# Tuning a minibinder against a Salmonella DUF1018 protein

The starting design was a 65-residue helical minibinder that laid its first two helices against the target, a DUF1018 domain-containing protein from Salmonella enterica. All structures and binding effects here were computed, not measured, and could be mistaken.

Target sequence: MTTSRYRCALLGRAHQLAKSLHLEGDAWRTMLMCLSGKRSCKNLDTDALQRVVRTLEQMAAGLDPDEPETPLMASCDAIPPILRPTQRQWVMLDELARRMGWEGVRDERLRGFVARTTSCHAPEALTRRQVSACITGLMRWCEQVRGRRNADPQRNGG

Starting binder: SSESSAQRLAKARSLLRFFGQALAEHVVSRLKRGGASEDEILELARNFRRDYPKLARYLERRARQ

Predicted starting complex, target first:
Amino acid sequence: MTTSRYRCALLGRAHQLAKSLHLEGDAWRTMLMCLSGKRSCKNLDTDALQRVVRTLEQMAAGLDPDEPETPLMASCDAIPPILRPTQRQWVMLDELARRMGWEGVRDERLRGFVARTTSCHAPEALTRRQVSACITGLMRWCEQVRGRRNADPQRNGG
Amino acid sequence: SSESSAQRLAKARSLLRFFGQALAEHVVSRLKRGGASEDEILELARNFRRDYPKLARYLERRARQ
């Protein structure tokens, strides 16, 4: 019901944006292949279609698309868009993981930390609030690691 | 309803920054059809000269055609 109506609205918006950007025929197919790996919107799930529309909106406004146009972590369709973590949150979590000496959001040590913190094993199912909790927890862990290593009072040892 | 030359060029720059060579011919053809001058397309090309020199050379060549 709401999903079908929402999807129709996204398709209509994509068409309006394509016209504004003069994307038609082969150019439209090329755009879709570059953004999604699919030749037609009927092969896109709603989340992928929403990402395509967001990119087109930025371009139609003459803005540079956000740097992570391929998201570090995509949310599944079951998560309403307003509850989905932002890519900025994922960038911050990636930075904190690297500060711990890990390989970013793809590192198994981070996945373990996330699972312990949120009781959720699927990153694509996390909410914005859950990722915020992970960021806070990992910040504290990073501070503890620095505190054990630093005993210098003028650097706040910790 | 009417779109300024600056707006058309900003949209073209955004498309080219993300899609690169994949849409370059389409973007330039639409700009020329819309009345973009050689100087405007050369200015667009300057945005890519450092990071995307092959695209910049293509745009410069097309600006003169």

On binder helix 1, Leu15, Phe18 and Phe19 covered a nonpolar patch formed by target Leu21, Met31, Cys34, Leu35, Met59 and Pro65. Around it, binder Lys11 hydrogen-bonded to target Ser20, binder Ser14 bonded to the backbone of target Leu63, and binder Arg17 formed a salt bridge with target Asp64. From helix 2, binder Leu23 rested on target Ala27 and Thr30, while binder His26 and Arg30 held target His22.

Every trial changed two binder residues in the current lead, the best design up to that point.

## Trial 1: p.Ser14Glu and p.Phe18Met

Computed binding went down with p.Ser14Glu and p.Phe18Met, and the variant could not be placed reliably. Binder Ser14 and Phe18 had both leaned on target Met59. Glutamate may have been repelled by nearby target Asp64, or flexible methionine may have been a poor substitute for the flat ring.

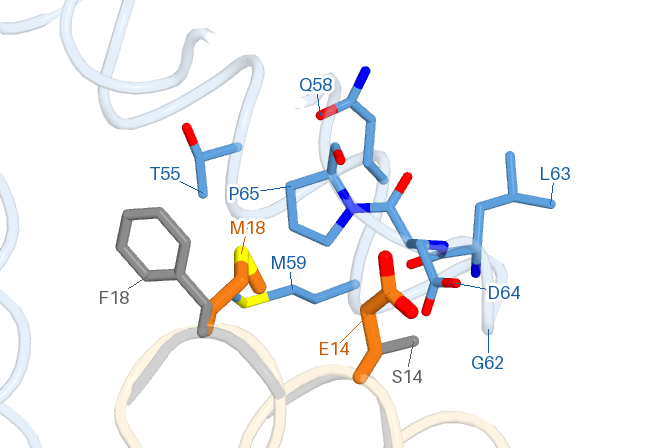
Binder p.Ser14Glu and p.Phe18Met near target Met59, Leu63 and Pro65, with old side chains gray, new ones orange and target residues blue. Dashes in these pictures mark polar contacts in a single prediction; some don't hold up in repeat predictions, and the text doesn't count them.

## Trial 2: p.Glu3His and p.Arg13Glu

The pair p.Glu3His and p.Arg13Glu underperformed in silico, leaving the docking uncertain. Binder Glu3 had only grazed target His22, and binder Arg13 target Gly62. Such faint contacts explained little, although reversing the charge at 13 may have been unfavorable near target Asp64.

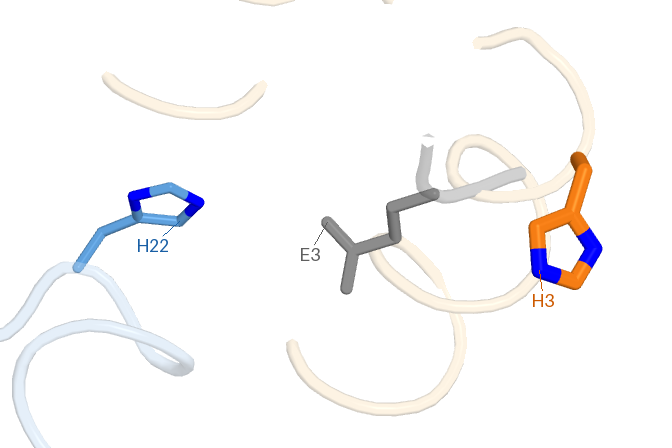
Binder p.Glu3His beside target His22.

## Trial 3: p.Glu3Tyr and p.Ser14Lys

With p.Glu3Tyr and p.Ser14Lys, the design was inferior by the score and had no dependable binding mode. Binder Glu3 was peripheral, whereas Ser14 sat close against the target's Leu63 backbone. A long lysine plausibly did not fit there.

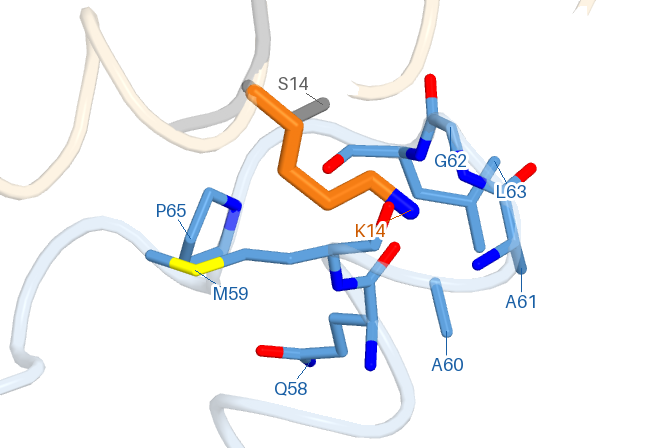
Binder p.Ser14Lys near target Met59, Gly62 and Leu63.

## Trial 4: p.Arg13Ala and p.Phe19Tyr

Combining p.Arg13Ala with p.Phe19Tyr lowered computed binding, and no clear pose emerged. Alanine removed a charge at the rim. Binder Phe19 had nestled among target Met31, Cys34, Leu35 and Met59, where a tyrosine hydroxyl would probably lose water without finding a good partner.

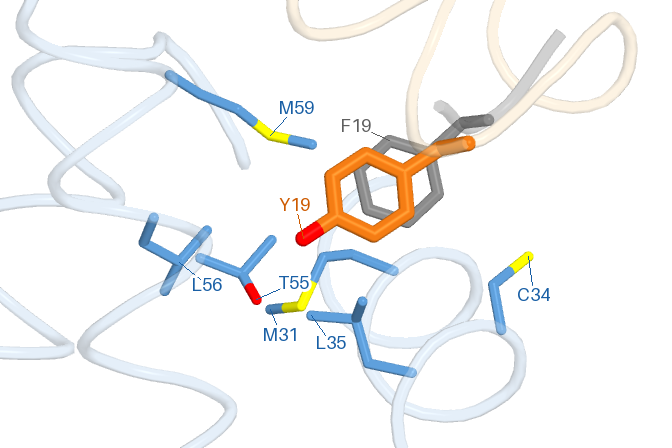
Binder p.Phe19Tyr among target Met31, Cys34, Leu35 and Met59.

## Trial 5: p.Phe18His and p.Lys54Glu

The changes p.Phe18His and p.Lys54Glu raised computed binding greatly, and both were carried into the current lead. Binder Phe18 had touched target Leu35, Met59 and Pro65. His18 kept the latter two, added target Thr55 and Asp64, and hydrogen-bonded to target Gln58, as suits a polar ring at the edge of a nonpolar patch. On binder helix 4, Lys54 had lacked a steady partner, but Glu54 bonded to target Ser132.

The binder also shifted, losing its Lys11 bond to the target's Ser20 backbone, its Leu15 contact with target Leu21 and its Arg30 salt bridge with target Glu24. Binder Arg17 gained target Pro65, though it and binder Arg50 came near like charges, target Arg88 and Arg128 respectively. Neither change could be credited alone.

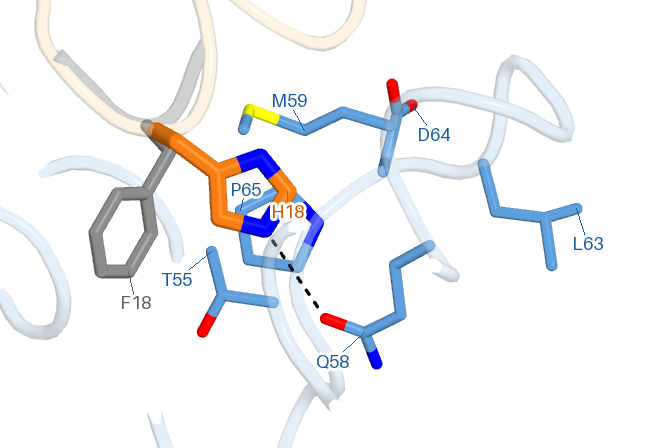
Binder p.Phe18His near target Thr55, Gln58, Met59 and Pro65.

## Trial 6: p.Lys11Tyr and p.Ser14Tyr

The variant with p.Lys11Tyr and p.Ser14Tyr was far inferior by the score, and its placement became unreliable. Binder Lys11 had lain against target Leu21 and Ala60, and binder Ser14 against target Met59 and Gly62. Two bulky rings may have propped helix 1 off this surface.

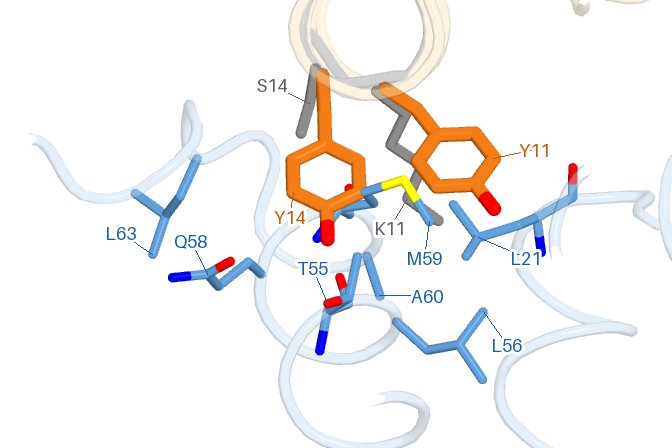
Binder p.Lys11Tyr and p.Ser14Tyr near target Leu21, Met59 and Ala60.

## Trial 7: p.Leu15Met and p.Tyr52Arg

Together, p.Leu15Met and p.Tyr52Arg outperformed the current lead in silico and were both retained. Binder Met15 touched target Leu23 and Met59, as leucine had. In a binder loop, Tyr52 had contacted target Ile135, while Arg52 found no lasting partner.

As the pose moved, binder Ser14 left target Met59, and both like-charge encounters from trial 5 disappeared. Reduced repulsion, or a better fit of the unbranched methionine, may have accounted for the gain.

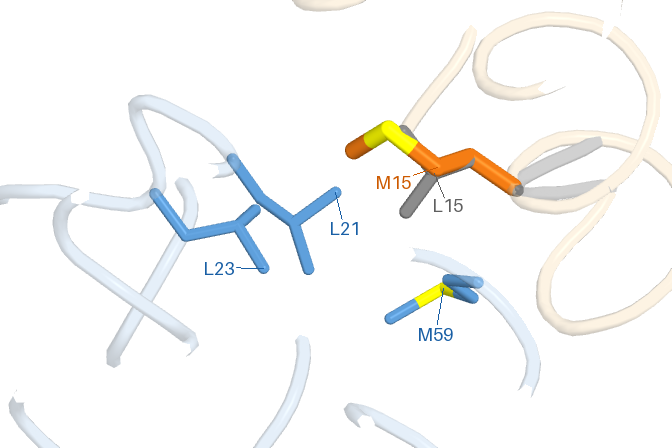
Binder p.Leu15Met beside target Leu21, Leu23 and Met59.

## Trial 8: p.Ala22Gly and p.Leu23Arg

Computed binding fell sharply with p.Ala22Gly and p.Leu23Arg, and no trustworthy complex was obtained. Binder Ala22 had brushed target Thr30 and Cys34, and binder Leu23 had covered target Ala27 and Thr30. Glycine could have loosened helix 2, while arginine brought charge to a largely nonpolar contact.

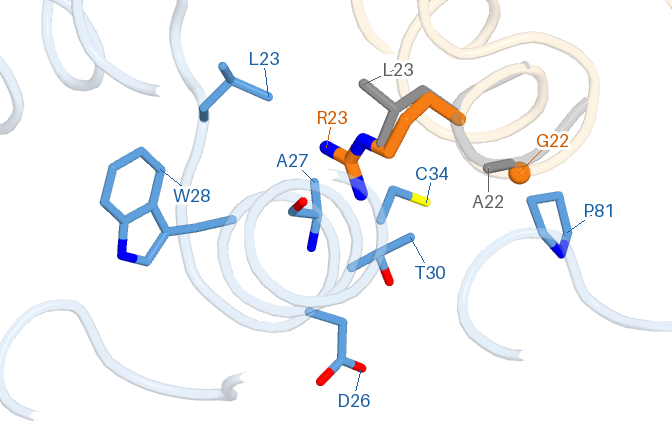
Binder p.Ala22Gly and p.Leu23Arg near target Ala27, Thr30 and Cys34.

## Trial 9: p.Lys11Tyr and p.Met15Tyr

Introducing p.Lys11Tyr and p.Met15Tyr gave a design that underperformed heavily in silico, with its position unresolved. Binder Lys11 had touched target Ala60, and binder Met15 target Leu23 and Met59. Rigid rings may have been too wide for spaces that flexible chains had filled.

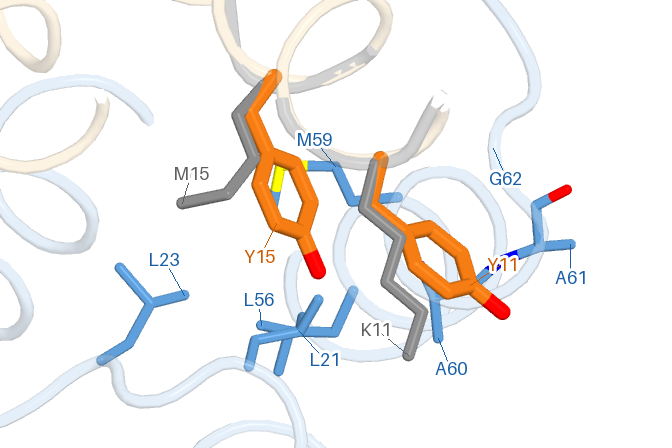
Binder p.Lys11Tyr and p.Met15Tyr near target Leu23, Met59 and Ala60.

## Trial 10: p.Ser14Phe and p.Arg17Gly

The changes p.Ser14Phe and p.Arg17Gly sent computed binding far down and left the pose in doubt. Phenylalanine could not reproduce serine's side-chain hydrogen bonding and probably crowded target Gly62. Glycine removed the binder side chain that had lain across target Asp64 and Pro65, and may also have weakened the helix.

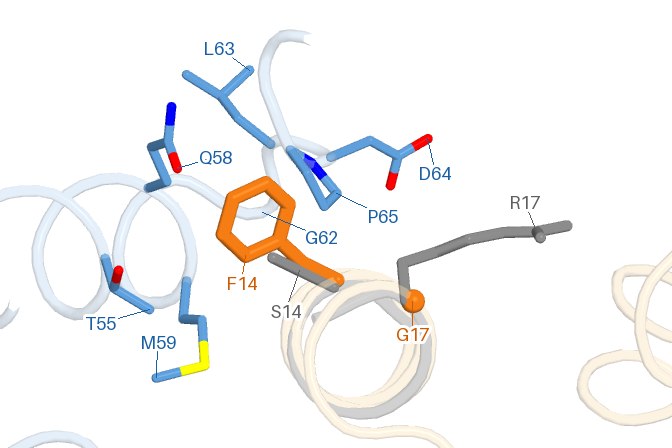
Binder p.Ser14Phe and p.Arg17Gly along target Gly62, Leu63, Asp64 and Pro65.

## Trial 11: p.Ser14Trp and p.Arg30Ile

By the score, p.Ser14Trp with p.Arg30Ile was far inferior, and the binder had no convincing placement. Tryptophan was probably too large for serine's niche beside target Gly62 and Leu63. Isoleucine, meanwhile, could not supply the hydrogen bond from binder Arg30 to target His22.

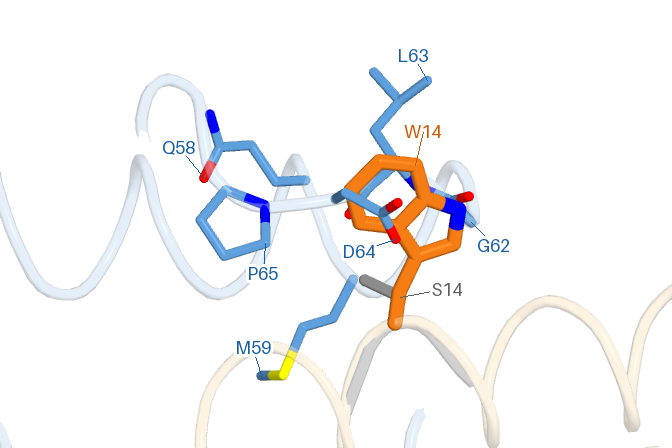
Binder p.Ser14Trp beside target Gly62, Leu63 and Asp64.

## Trial 12: p.Phe19Tyr and p.Leu23Val

The design carrying p.Phe19Tyr and p.Leu23Val underperformed by a wide margin in silico, without settling into a credible pose. As in trial 4, a hydroxyl was added to the ring that had filled the target's nonpolar patch. The shorter valine may also have fallen short of target Ala27 and Thr30.

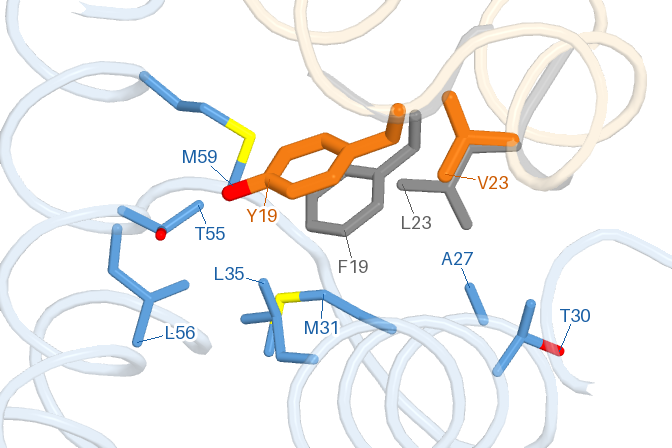
Binder p.Phe19Tyr and p.Leu23Val near target Ala27, Thr30, Met31 and Met59.

## Trial 13: p.Ser14Ala and p.His26Gln

With p.Ser14Ala and p.His26Gln, computed binding went down. In a shifted pose, binder Ala14 touched target Met59 and Gly62 but lacked the bond to the target's Leu63 backbone. Binder Gln26 stayed on target Ala27 but lost the bond to the target's His22 backbone. Packing alone apparently did not make up for those hydrogen bonds.

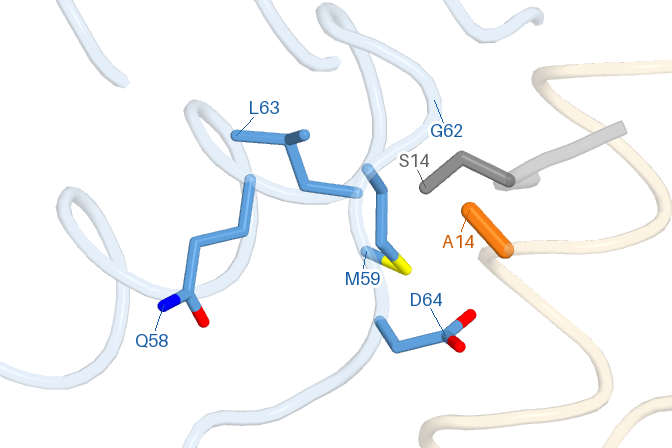
Binder p.Ser14Ala near target Met59, Gly62 and Leu63.

## Trial 14: p.Arg17Leu and p.His18Tyr

The combination of p.Arg17Leu and p.His18Tyr was inferior by the score. Binder Leu17 kept target Asp64 and Pro65 and added target Arg88, while binder Tyr18 retained histidine's partners. The pose moved, taking binder Phe19 off target Thr55. That loss, or the missing positive charge beside target Asp64, may have mattered.

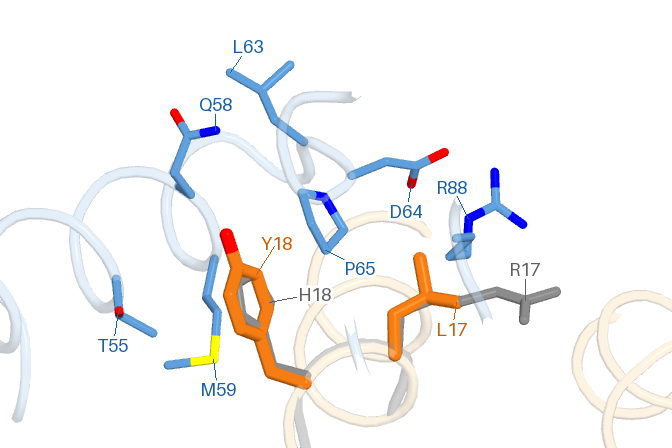
Binder p.Arg17Leu and p.His18Tyr near target Gln58, Asp64, Pro65 and Arg88.

## Trial 15: p.His18Val and p.Ala22Ser

Computed binding dropped steeply with p.His18Val and p.Ala22Ser. Binder Val18 still reached target Met59 and Pro65 but no longer Thr55 or Gln58, and binder Ser22 merely skimmed target Thr30. As the binder shifted, its Phe19 also left target Thr55, while its Ala10 and Ser14 gained contacts with target Gly62 and Met59 respectively. A short, branched residue seemed unable to span the ring's site.

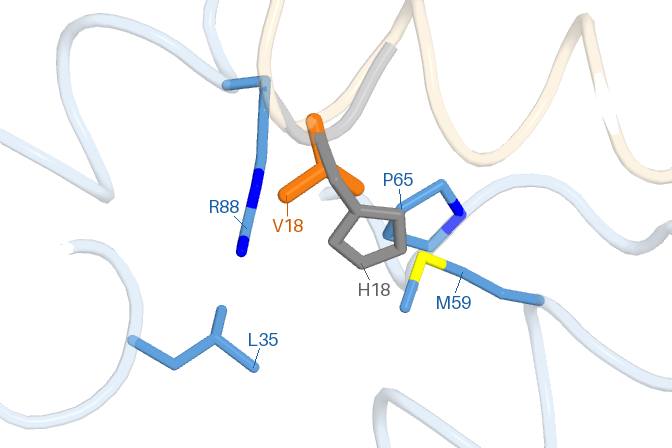
Binder p.His18Val near target Leu35, Met59 and Pro65.

## Trial 16: p.His18Phe and p.Arg30Lys

The pair p.His18Phe and p.Arg30Lys was about level by the score, so the current lead stayed. Binder Phe18 kept histidine's partners and added target Asp64, and binder Met15 reached target Leu21 in the adjusted pose. Binder Lys30 touched target His22 without hydrogen-bonding to it. Gains and losses may have cancelled, but the result suggested that ring shape mattered more at 18 than histidine's polarity.

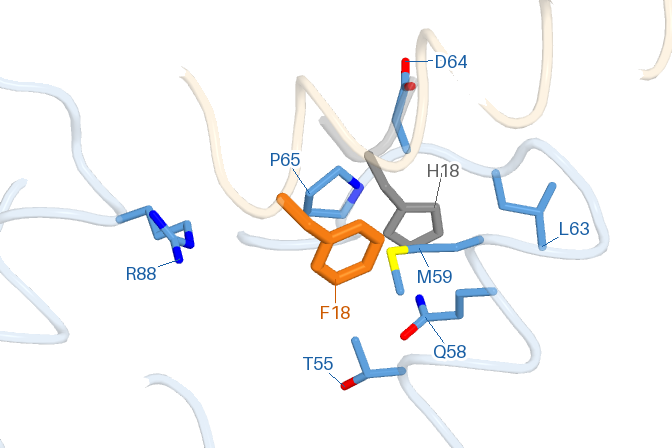
Binder p.His18Phe near target Thr55, Gln58, Met59 and Pro65.

## Trial 17: p.Lys11Asn and p.His18Thr

In silico, p.Lys11Asn with p.His18Thr underperformed severely, and the binding mode became uncertain. Asparagine may have been too short to reach target Ala60. Threonine, shaped much like valine, probably could not bridge from target Thr55 and Gln58 to Pro65 as binder His18 had.

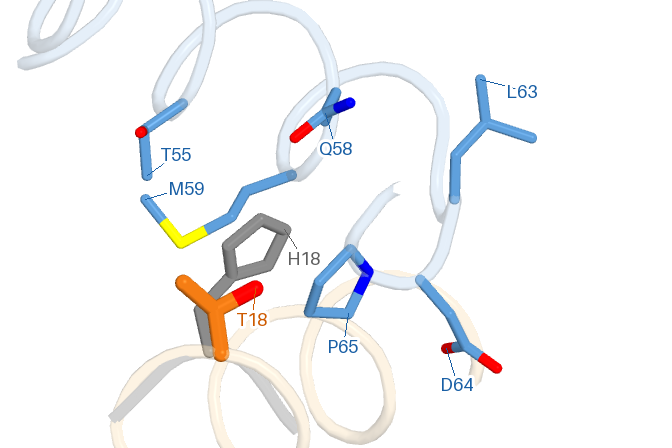
Binder p.His18Thr near target Thr55, Gln58 and Pro65.

## Trial 18: p.Met15Leu and p.Ala22Ser

The changes p.Met15Leu and p.Ala22Ser brought computed binding down. Binder Leu15 kept target Leu23 and Met59, and binder Ser22 remained marginal. The shifted pose even added a hydrogen bond from binder Lys11 to target Ser20 and a salt bridge from binder Arg52 to target Glu69, so the contacts did not explain the decline.

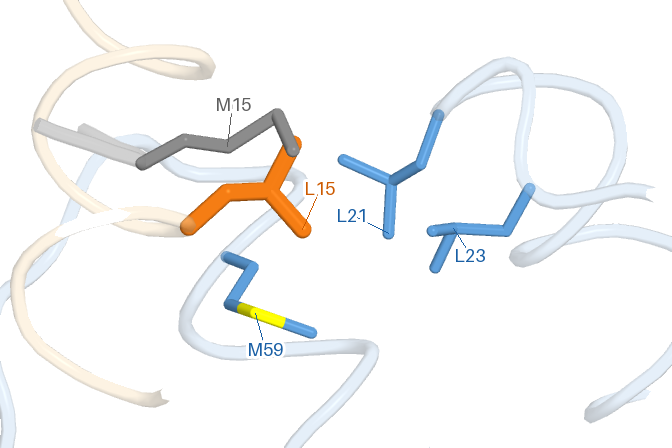
Binder p.Met15Leu beside target Leu21, Leu23 and Met59.

## The final design

The best design came from trial 7 and carried p.Leu15Met, p.Phe18His, p.Tyr52Arg and p.Lys54Glu. It was far superior to the start by the score, and its interface was predicted with confidence.

Final binder: SSESSAQRLAKARSMLRHFGQALAEHVVSRLKRGGASEDEILELARNFRRDRPELARYLERRARQ

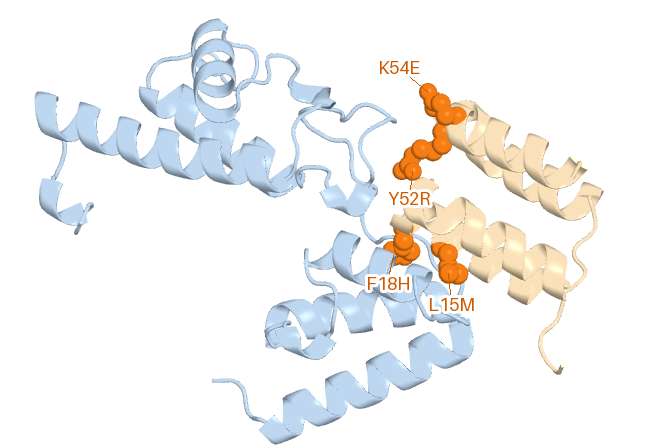
The whole final complex, with the target pale blue, the binder pale orange and side chains differing from the start as orange spheres.

## What this target wants

The predictions favored a nonpolar center on binder helix 1: phenylalanine at 19 against target Met31, Cys34, Leu35, Thr55 and Met59, and methionine at 15 against target Leu23 and Met59. At binder position 18 they favored a ring, histidine or phenylalanine, spanning target Thr55, Gln58, Met59 and Pro65.

Along the target loop, the models preferred a small hydrogen-bonding serine at binder position 14, flanked by arginines at 13 and 17. In the final complex, binder Arg13 bonded to the target's Gly62 backbone and formed a salt bridge with target Asp64. Binder Lys11 on target Ala60, binder Leu23 on target Ala27 and Thr30, and binder His26 and Arg30 bonded to target His22 completed the interface. Binder Arg52 and Glu54 had no clear part in it.

The predictions argued against bulky or charged residues at binder position 14, tyrosine at 11, 15 or 19, short branched residues at 18, and glycine in the contacting helices. Because all changes came in pairs, each preference remains an inference.